# Designing a nanobody against CutA

The target is the divalent-cation tolerance protein CutA from Pseudomonadota: MRRVTTLLVLTNLPDQAAARSLAEQLVAARLAACVNILAPCRSVYRWQGEVETADEVPLLIKTSSERFAELAAAIRASHPYELPEVVALEIAAGLPEYLAWVTAETAPSA

The starting nanobody, numbered sequentially along its chain: QVQLVESGGGSVQPGESLRLSCQASGRSFSDLTMAWYRQAPGKQRELVARIWKNGVTAYGDSAWGRFTISRDNTRNTVYLQMTSLNVEDTAVYYCNGGVYNIFTGKIDEEYWGRGTQVTVSS

All structures and effects described here come from computational prediction rather than measurement, and real binding may differ.

## CDR3 and the target's strands

Problem. The starting design is the first template. Its Tyr100, in CDR3, has no steady contact with the target. What does Y100T do?

Solution. The change is predicted to weaken binding, and the variant cannot be placed reliably on the target. Contacts do not explain this, so an indirect effect on the loop is possible. The template stays.

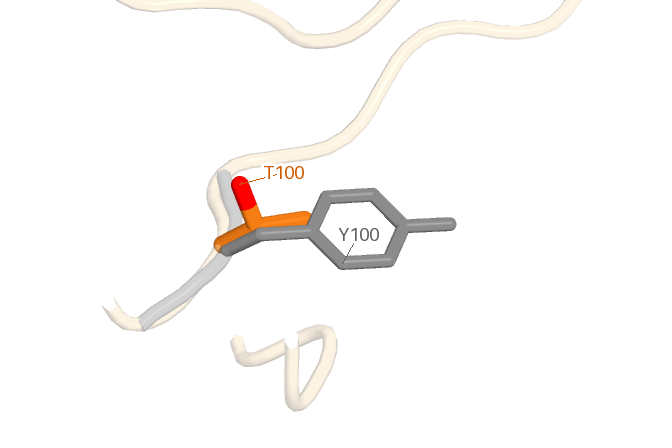
Y100T, with the old side chain gray and the new one orange; target residues, blue in these close-ups, are too distant to appear. The close-ups each come from a single predicted structure, whose polar contacts are dashed; the text counts only contacts that most of the models share.

Problem. In CDR3, Phe103 packs on the target's Trp47 and Leu83. Thr104 packs against and hydrogen-bonds to target Tyr45, and its backbone bonds to target Tyr81. How does F103V/T104I fare?

Solution. It is predicted to destabilize the complex greatly, leaving the pose uncertain, and is dropped. Valine has less reach than phenylalanine and isoleucine lacks threonine's hydroxyl; either could be responsible.

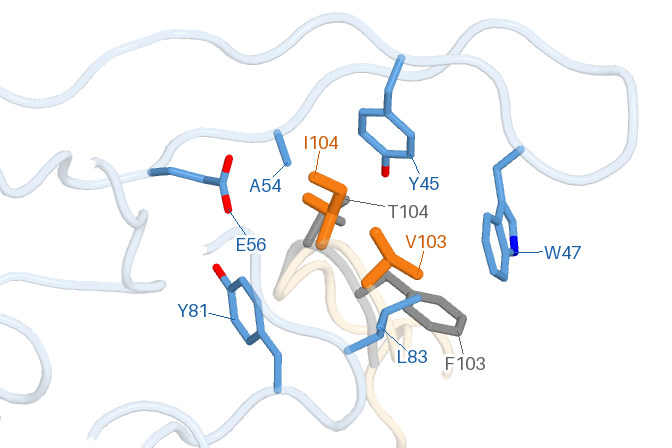
F103V/T104I near the target's Tyr45, Trp47, Tyr81 and Leu83.

Problem. In CDR2, Arg50 forms a salt bridge with target Asp15, and Asn54 hydrogen-bonds to the backbone of target His79. CDR3's Asn101 rests on target Trp47. What follows from R50S/N54D/N101I?

Solution. Binding is predicted to weaken sharply, with no dependable pose, so the template is unchanged. Serine cannot form the salt bridge, and aspartate cannot donate a hydrogen bond as asparagine does, but the three effects cannot be separated.

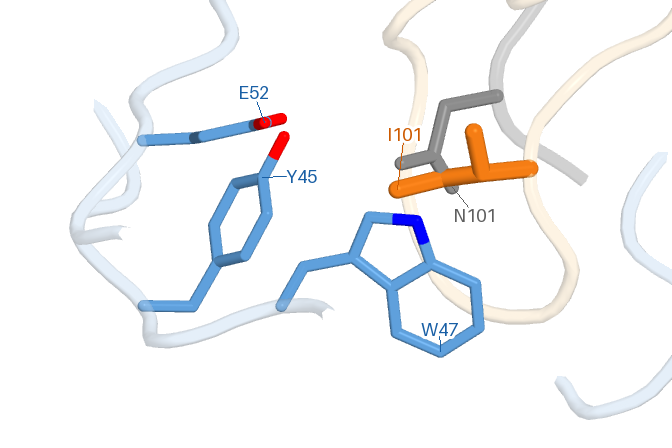
N101I beside the target's Tyr45, Trp47 and Glu52.

Problem. Beside Asn101 and its contact with target Trp47, the binder's Ile102 packs on target Glu82 and bonds to it backbone to backbone. Ile107, also in CDR3, has no lasting contact. What does N101R/I102G/I107V do?

Solution. This variant is predicted to strengthen binding and becomes the template. Arg101 keeps the packing and adds a salt bridge with target Glu52. Gly102 makes backbone bonds with target Glu82 and Leu83, while Val107 stays clear. The binder's Phe103 trades target Leu83 for Tyr45, the backbone bond to target Tyr81 passes from Thr104 to Gly105, and framework Trp64 meets target Arg20. Added charge or a more pliable loop may help, though no single change can be credited.

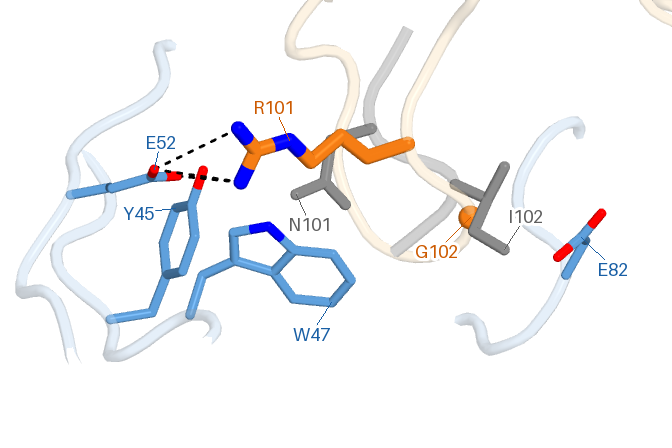
N101R/I102G among the target's Tyr45, Trp47, Glu52 and Glu82.

Problem. The template's Phe103 now lies on the target's Tyr45 and Trp47, two aromatic strand residues. What happens with F103R?

Solution. The change is predicted to stabilize the complex and is carried forward. Arg103 packs on both rings, its backbone bonds to target Glu52, and its side chain bonds to the backbone of target Leu83. Arginine probably suits this spot because it combines a long packing surface with a tip that donates hydrogen bonds. The binder's Thr104 also gains packing on target Ala54 and Tyr81, although a few contacts disappear, including that of Arg101 with target Trp47.

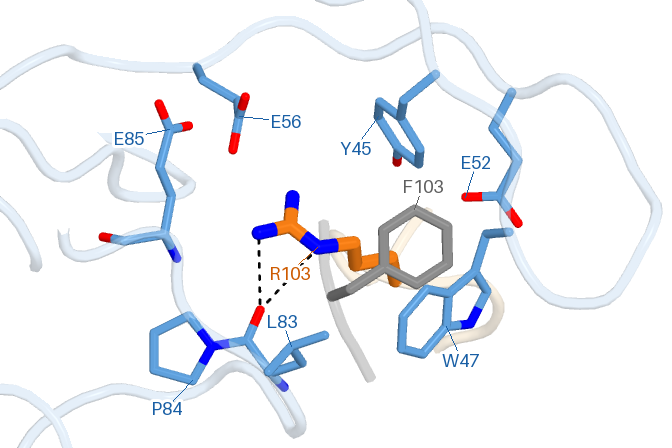
F103R with the target's Tyr45, Trp47, Glu52, Glu56 and Leu83.

## CDR2 and CDR3 around the target's loops

Problem. The binder's Arg50 pairs with target Asp15, Asn54 bonds to the backbone of target His79, and Val56 packs on target Ser78, His79 and Pro80. What is the effect of R50L/N54L/V56I in CDR2?

Solution. It is predicted to weaken binding severely, and no convincing pose emerges. The leucines can supply neither polar interaction, a plausible cause, although the larger Ile56 may contribute. The variant is set aside.

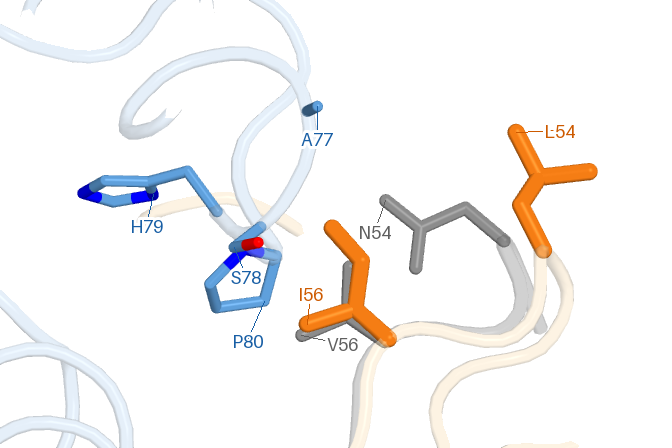
N54L/V56I, laid onto the template's pose, near the target's Ala77, Ser78, His79 and Pro80.

Problem. Val107 in CDR3 makes no steady target contact. Does V107I, restoring the original residue, matter?

Solution. Predicted binding is essentially unchanged, and the template keeps valine. Ile107 also stays off the target, which suggests that I107V contributed little earlier.

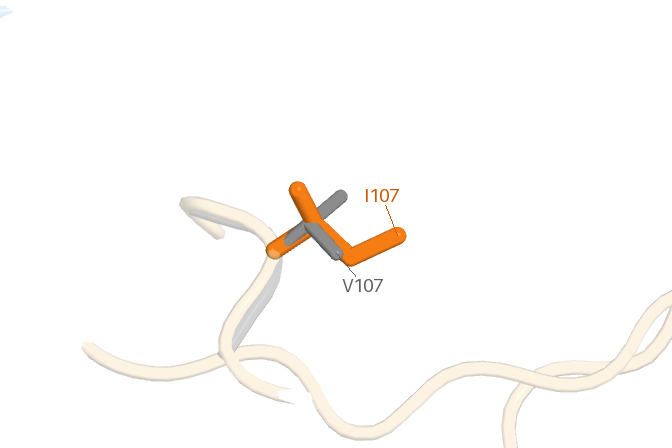
V107I, with no target residue near enough to draw.

Problem. The binder's Gly102 now only grazes target Trp47 and Glu52. Arg103 packs on target Tyr45 and Trp47 and bonds to Glu52 and Leu83. Thr104 bonds to target Tyr45 and packs on it, Ala54, Glu56 and Tyr81. How does G102R/R103Y/T104A compare?

Solution. The variant is predicted to destabilize the complex substantially and is not kept. Arg102 packs on target Trp47 and Glu82 and makes backbone bonds to Glu82 and Leu83. Tyr103 covers target Tyr45, Trp47 and Leu83 and bonds to the Arg46 backbone. Ala104, however, retains only packing on target Tyr45. The new contacts apparently fail to make up for what Arg103 and Thr104 provided.

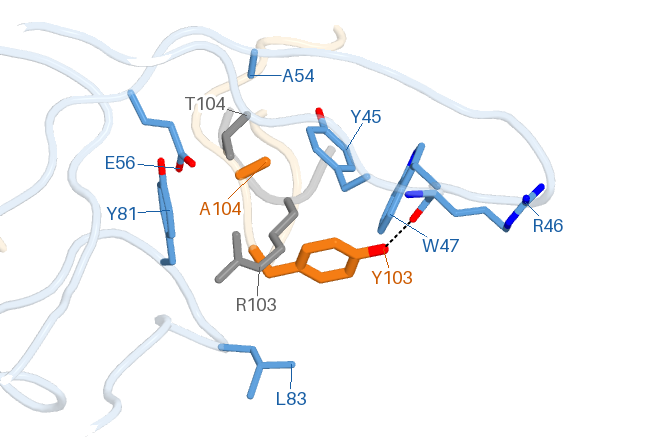
R103Y/T104A near the target's Tyr45, Arg46, Trp47, Ala54, Glu56, Tyr81 and Leu83.

Problem. In the present template, CDR3's Arg101 has no persistent target contact. What does R101G do?

Solution. It is predicted to leave the complex about as stable, so arginine remains. Gly101 makes no steady contact either. The earlier salt bridge from this position seems dispensable with Arg103 present.

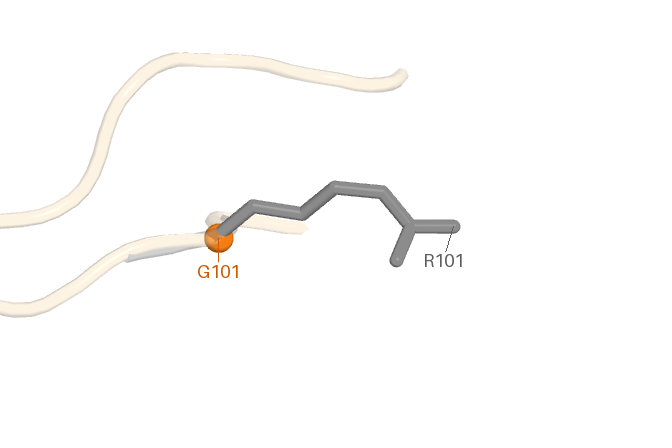
R101G, with no target residue close enough to show.

Problem. The binder's Val56 sits on target Ser78, His79 and Pro80, and Gly102 brushes target Trp47 and Glu52. Arg103 packs on the target's aromatic pair and bonds to its Glu52 and Leu83. What comes of V56G/G102S/R103K?

Solution. The combination is predicted to weaken binding greatly and is discarded. Gly56 just skims target Ala77 and Ser78, and Ser102 adds nothing. Lys103 packs on the rings but makes neither hydrogen bond. Lost CDR2 packing and lost CDR3 bonds may both count; keeping the positive charge is not enough here.

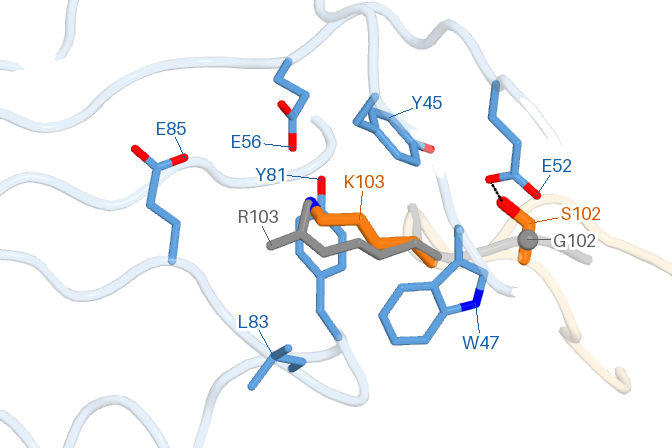
G102S/R103K near the target's Tyr45, Trp47, Glu52 and Leu83.

Problem. The binder's Arg103 offers both packing, on target Tyr45 and Trp47, and hydrogen bonds, to target Glu52 and Leu83. What does R103I do alone?

Solution. This change is predicted to destabilize the complex, so arginine stays. Ile103 touches both rings but loses both bonds. Contacts shift elsewhere too: the binder's Lys53 pairs with target Glu82, while Tyr59 loses a backbone bond to target Ser21. Together with the phenylalanine comparison, this suggests that position 103 benefits from polar bonding as well as packing.

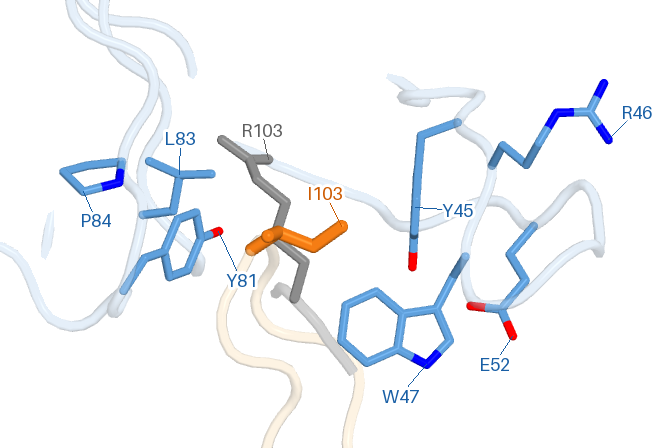
R103I beside the target's Tyr45, Trp47, Glu52 and Leu83.

Problem. The binder's Asn54 bonds to the backbone of target His79, and Arg103 links target Tyr45, Trp47, Glu52 and Leu83. What is expected of N54L/R103G?

Solution. It is predicted to weaken binding drastically, with no trustworthy placement, and the template stands. Leucine cannot make the side-chain bond and glycine has no side chain to pack, so both loops probably lose support.

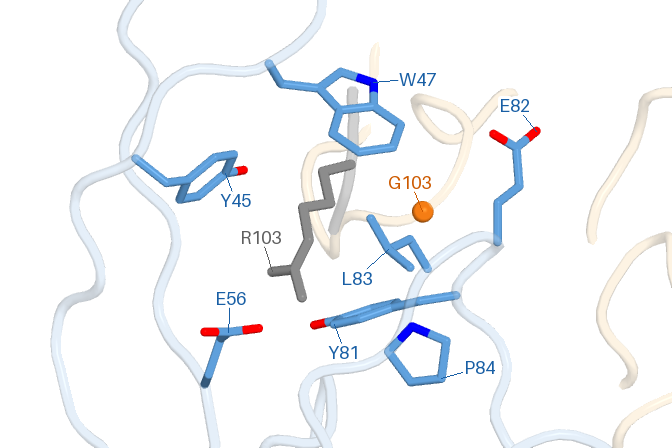
R103G near the target's Tyr45, Trp47, Tyr81 and Leu83.

## CDR2 along the target's helix

Problem. CDR2's Tyr59 bonds through its backbone to Ser21 on a target helix, while CDR3's Tyr100 has no steady contact. How does Y59I/Y100T fare?

Solution. The pair is predicted to strengthen binding and gives the new template. Ile59 keeps the bond, which needs no particular side chain, and Thr100 stays off the target. The binder's Arg103 gains a salt bridge with target Glu56 and packing on Tyr81, Trp52 regains target Pro14, and Thr104 loses its bond to target Tyr45. The benefit may be an indirect settling of the loops. Y100T alone was unfavorable in the starting design, so either Y59I drives the gain or the altered surroundings matter.

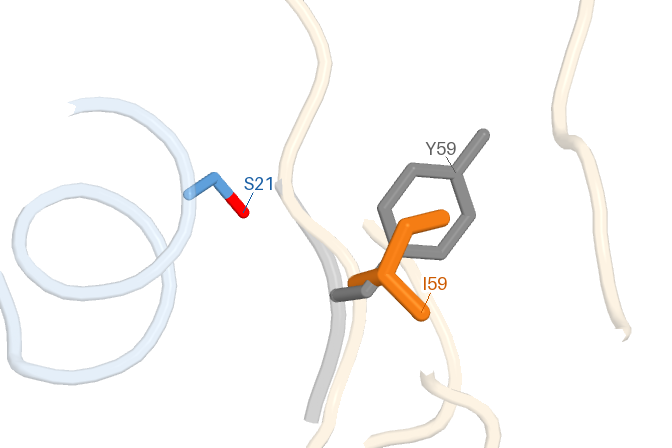
Y59I next to the target's Ser21.

Problem. Ala58 in CDR2 packs on Ala17 and Ala18 of the same target helix. What does A58L do?

Solution. Leucine is predicted to destabilize the complex and is not adopted. It touches only target Ala17. The binder's Asn54 gains target Pro80, but Ile59 loses target Ser21, Trp64 loses target Arg20 and Trp52 loses target Pro14. The bulkier side chain likely pushes the binder off a closely fitting helix.

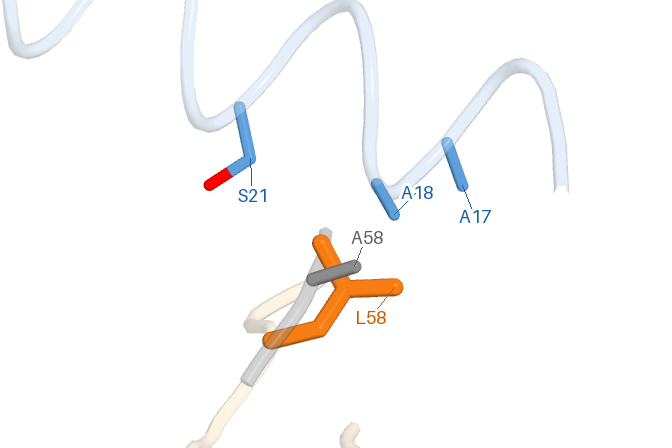
A58L against the target's Ala17, Ala18 and Ser21.

Problem. The binder's Val56 packs on target Ser78, His79 and Pro80, and Ala58 on target Ala17 and Ala18. What about V56F/A58R?

Solution. Binding is predicted to weaken steeply, and the pose becomes unreliable. Both replacements are much larger, so crowding is a reasonable inference, consistent with A58L. Neither is kept.

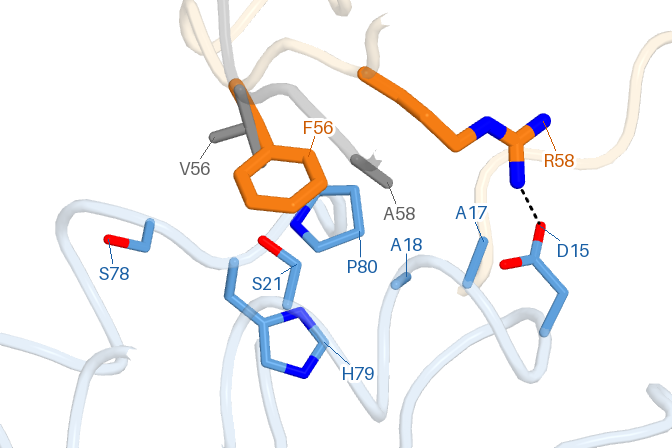
V56F/A58R near the target's Ala17, Ala18, Ser78, His79 and Pro80.

Problem. The binder's Arg50 pairs with target Asp15, Thr57 lightly touches target Ser21, and Gly102 grazes target Trp47 and Glu52. What results from R50F/T57S/G102Y?

Solution. The variant is predicted to destabilize the complex heavily and finds no clear pose, so the template holds. Phenylalanine cannot form the salt bridge, and tyrosine may constrain CDR3, but neither effect is isolated.

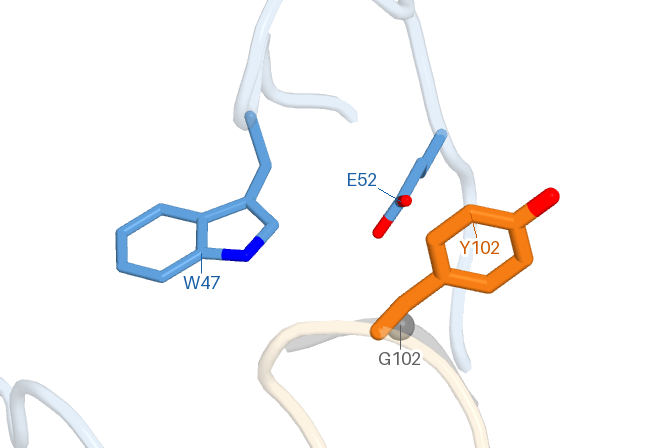
G102Y beside the target's Trp47 and Glu52.

## The whole interface

The best design carries Y59I/Y100T/N101R/I102G/F103R/I107V. It is predicted to bind far more strongly than the start, with a confidently modelled interface.

Its sequence: QVQLVESGGGSVQPGESLRLSCQASGRSFSDLTMAWYRQAPGKQRELVARIWKNGVTAIGDSAWGRFTISRDNTRNTVYLQMTSLNVEDTAVYYCNGGVTRGRTGKVDEEYWGRGTQVTVSS

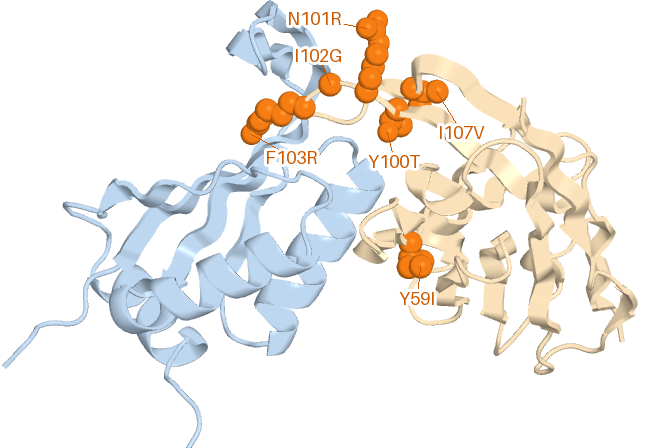
The final complex, with the target pale blue, the binder pale orange and the side chains that differ from the start as orange spheres.

On the target's strands, the predictions favor arginine at binder position 103, packing on target Tyr45, Trp47 and Tyr81 while making polar contacts with Glu52, Glu56 and Leu83. Phenylalanine and isoleucine serve less well. The binder's Thr104 adds packing on target Ala54, Glu56 and Tyr81, and Lys106 bonds to the backbone of target Thr53. The favored designs pair Arg103 with Gly102, while positions 101 and 107 tolerate the alternatives tried singly.

Along the target's helix, the predictions favor a small residue at binder position 58, letting the backbone of Ile59 reach target Ser21. Framework Asp61 pairs with target Arg20, and Trp64 packs on target Arg20, Ser21 and Glu24.

At the target's loops, they favor keeping the binder's Arg50 opposite Asp15, the hydrogen-bond donor Asn54 at the His79 backbone, and nonpolar Trp52 and Val56 around Pro80. Every variant that replaced Arg50, Asn54 or Val56 is predicted to bind much more weakly, though always with other changes present. The predictions argue against removing these CDR2 contacts, adding bulk at 58, or reducing position 103 to packing alone.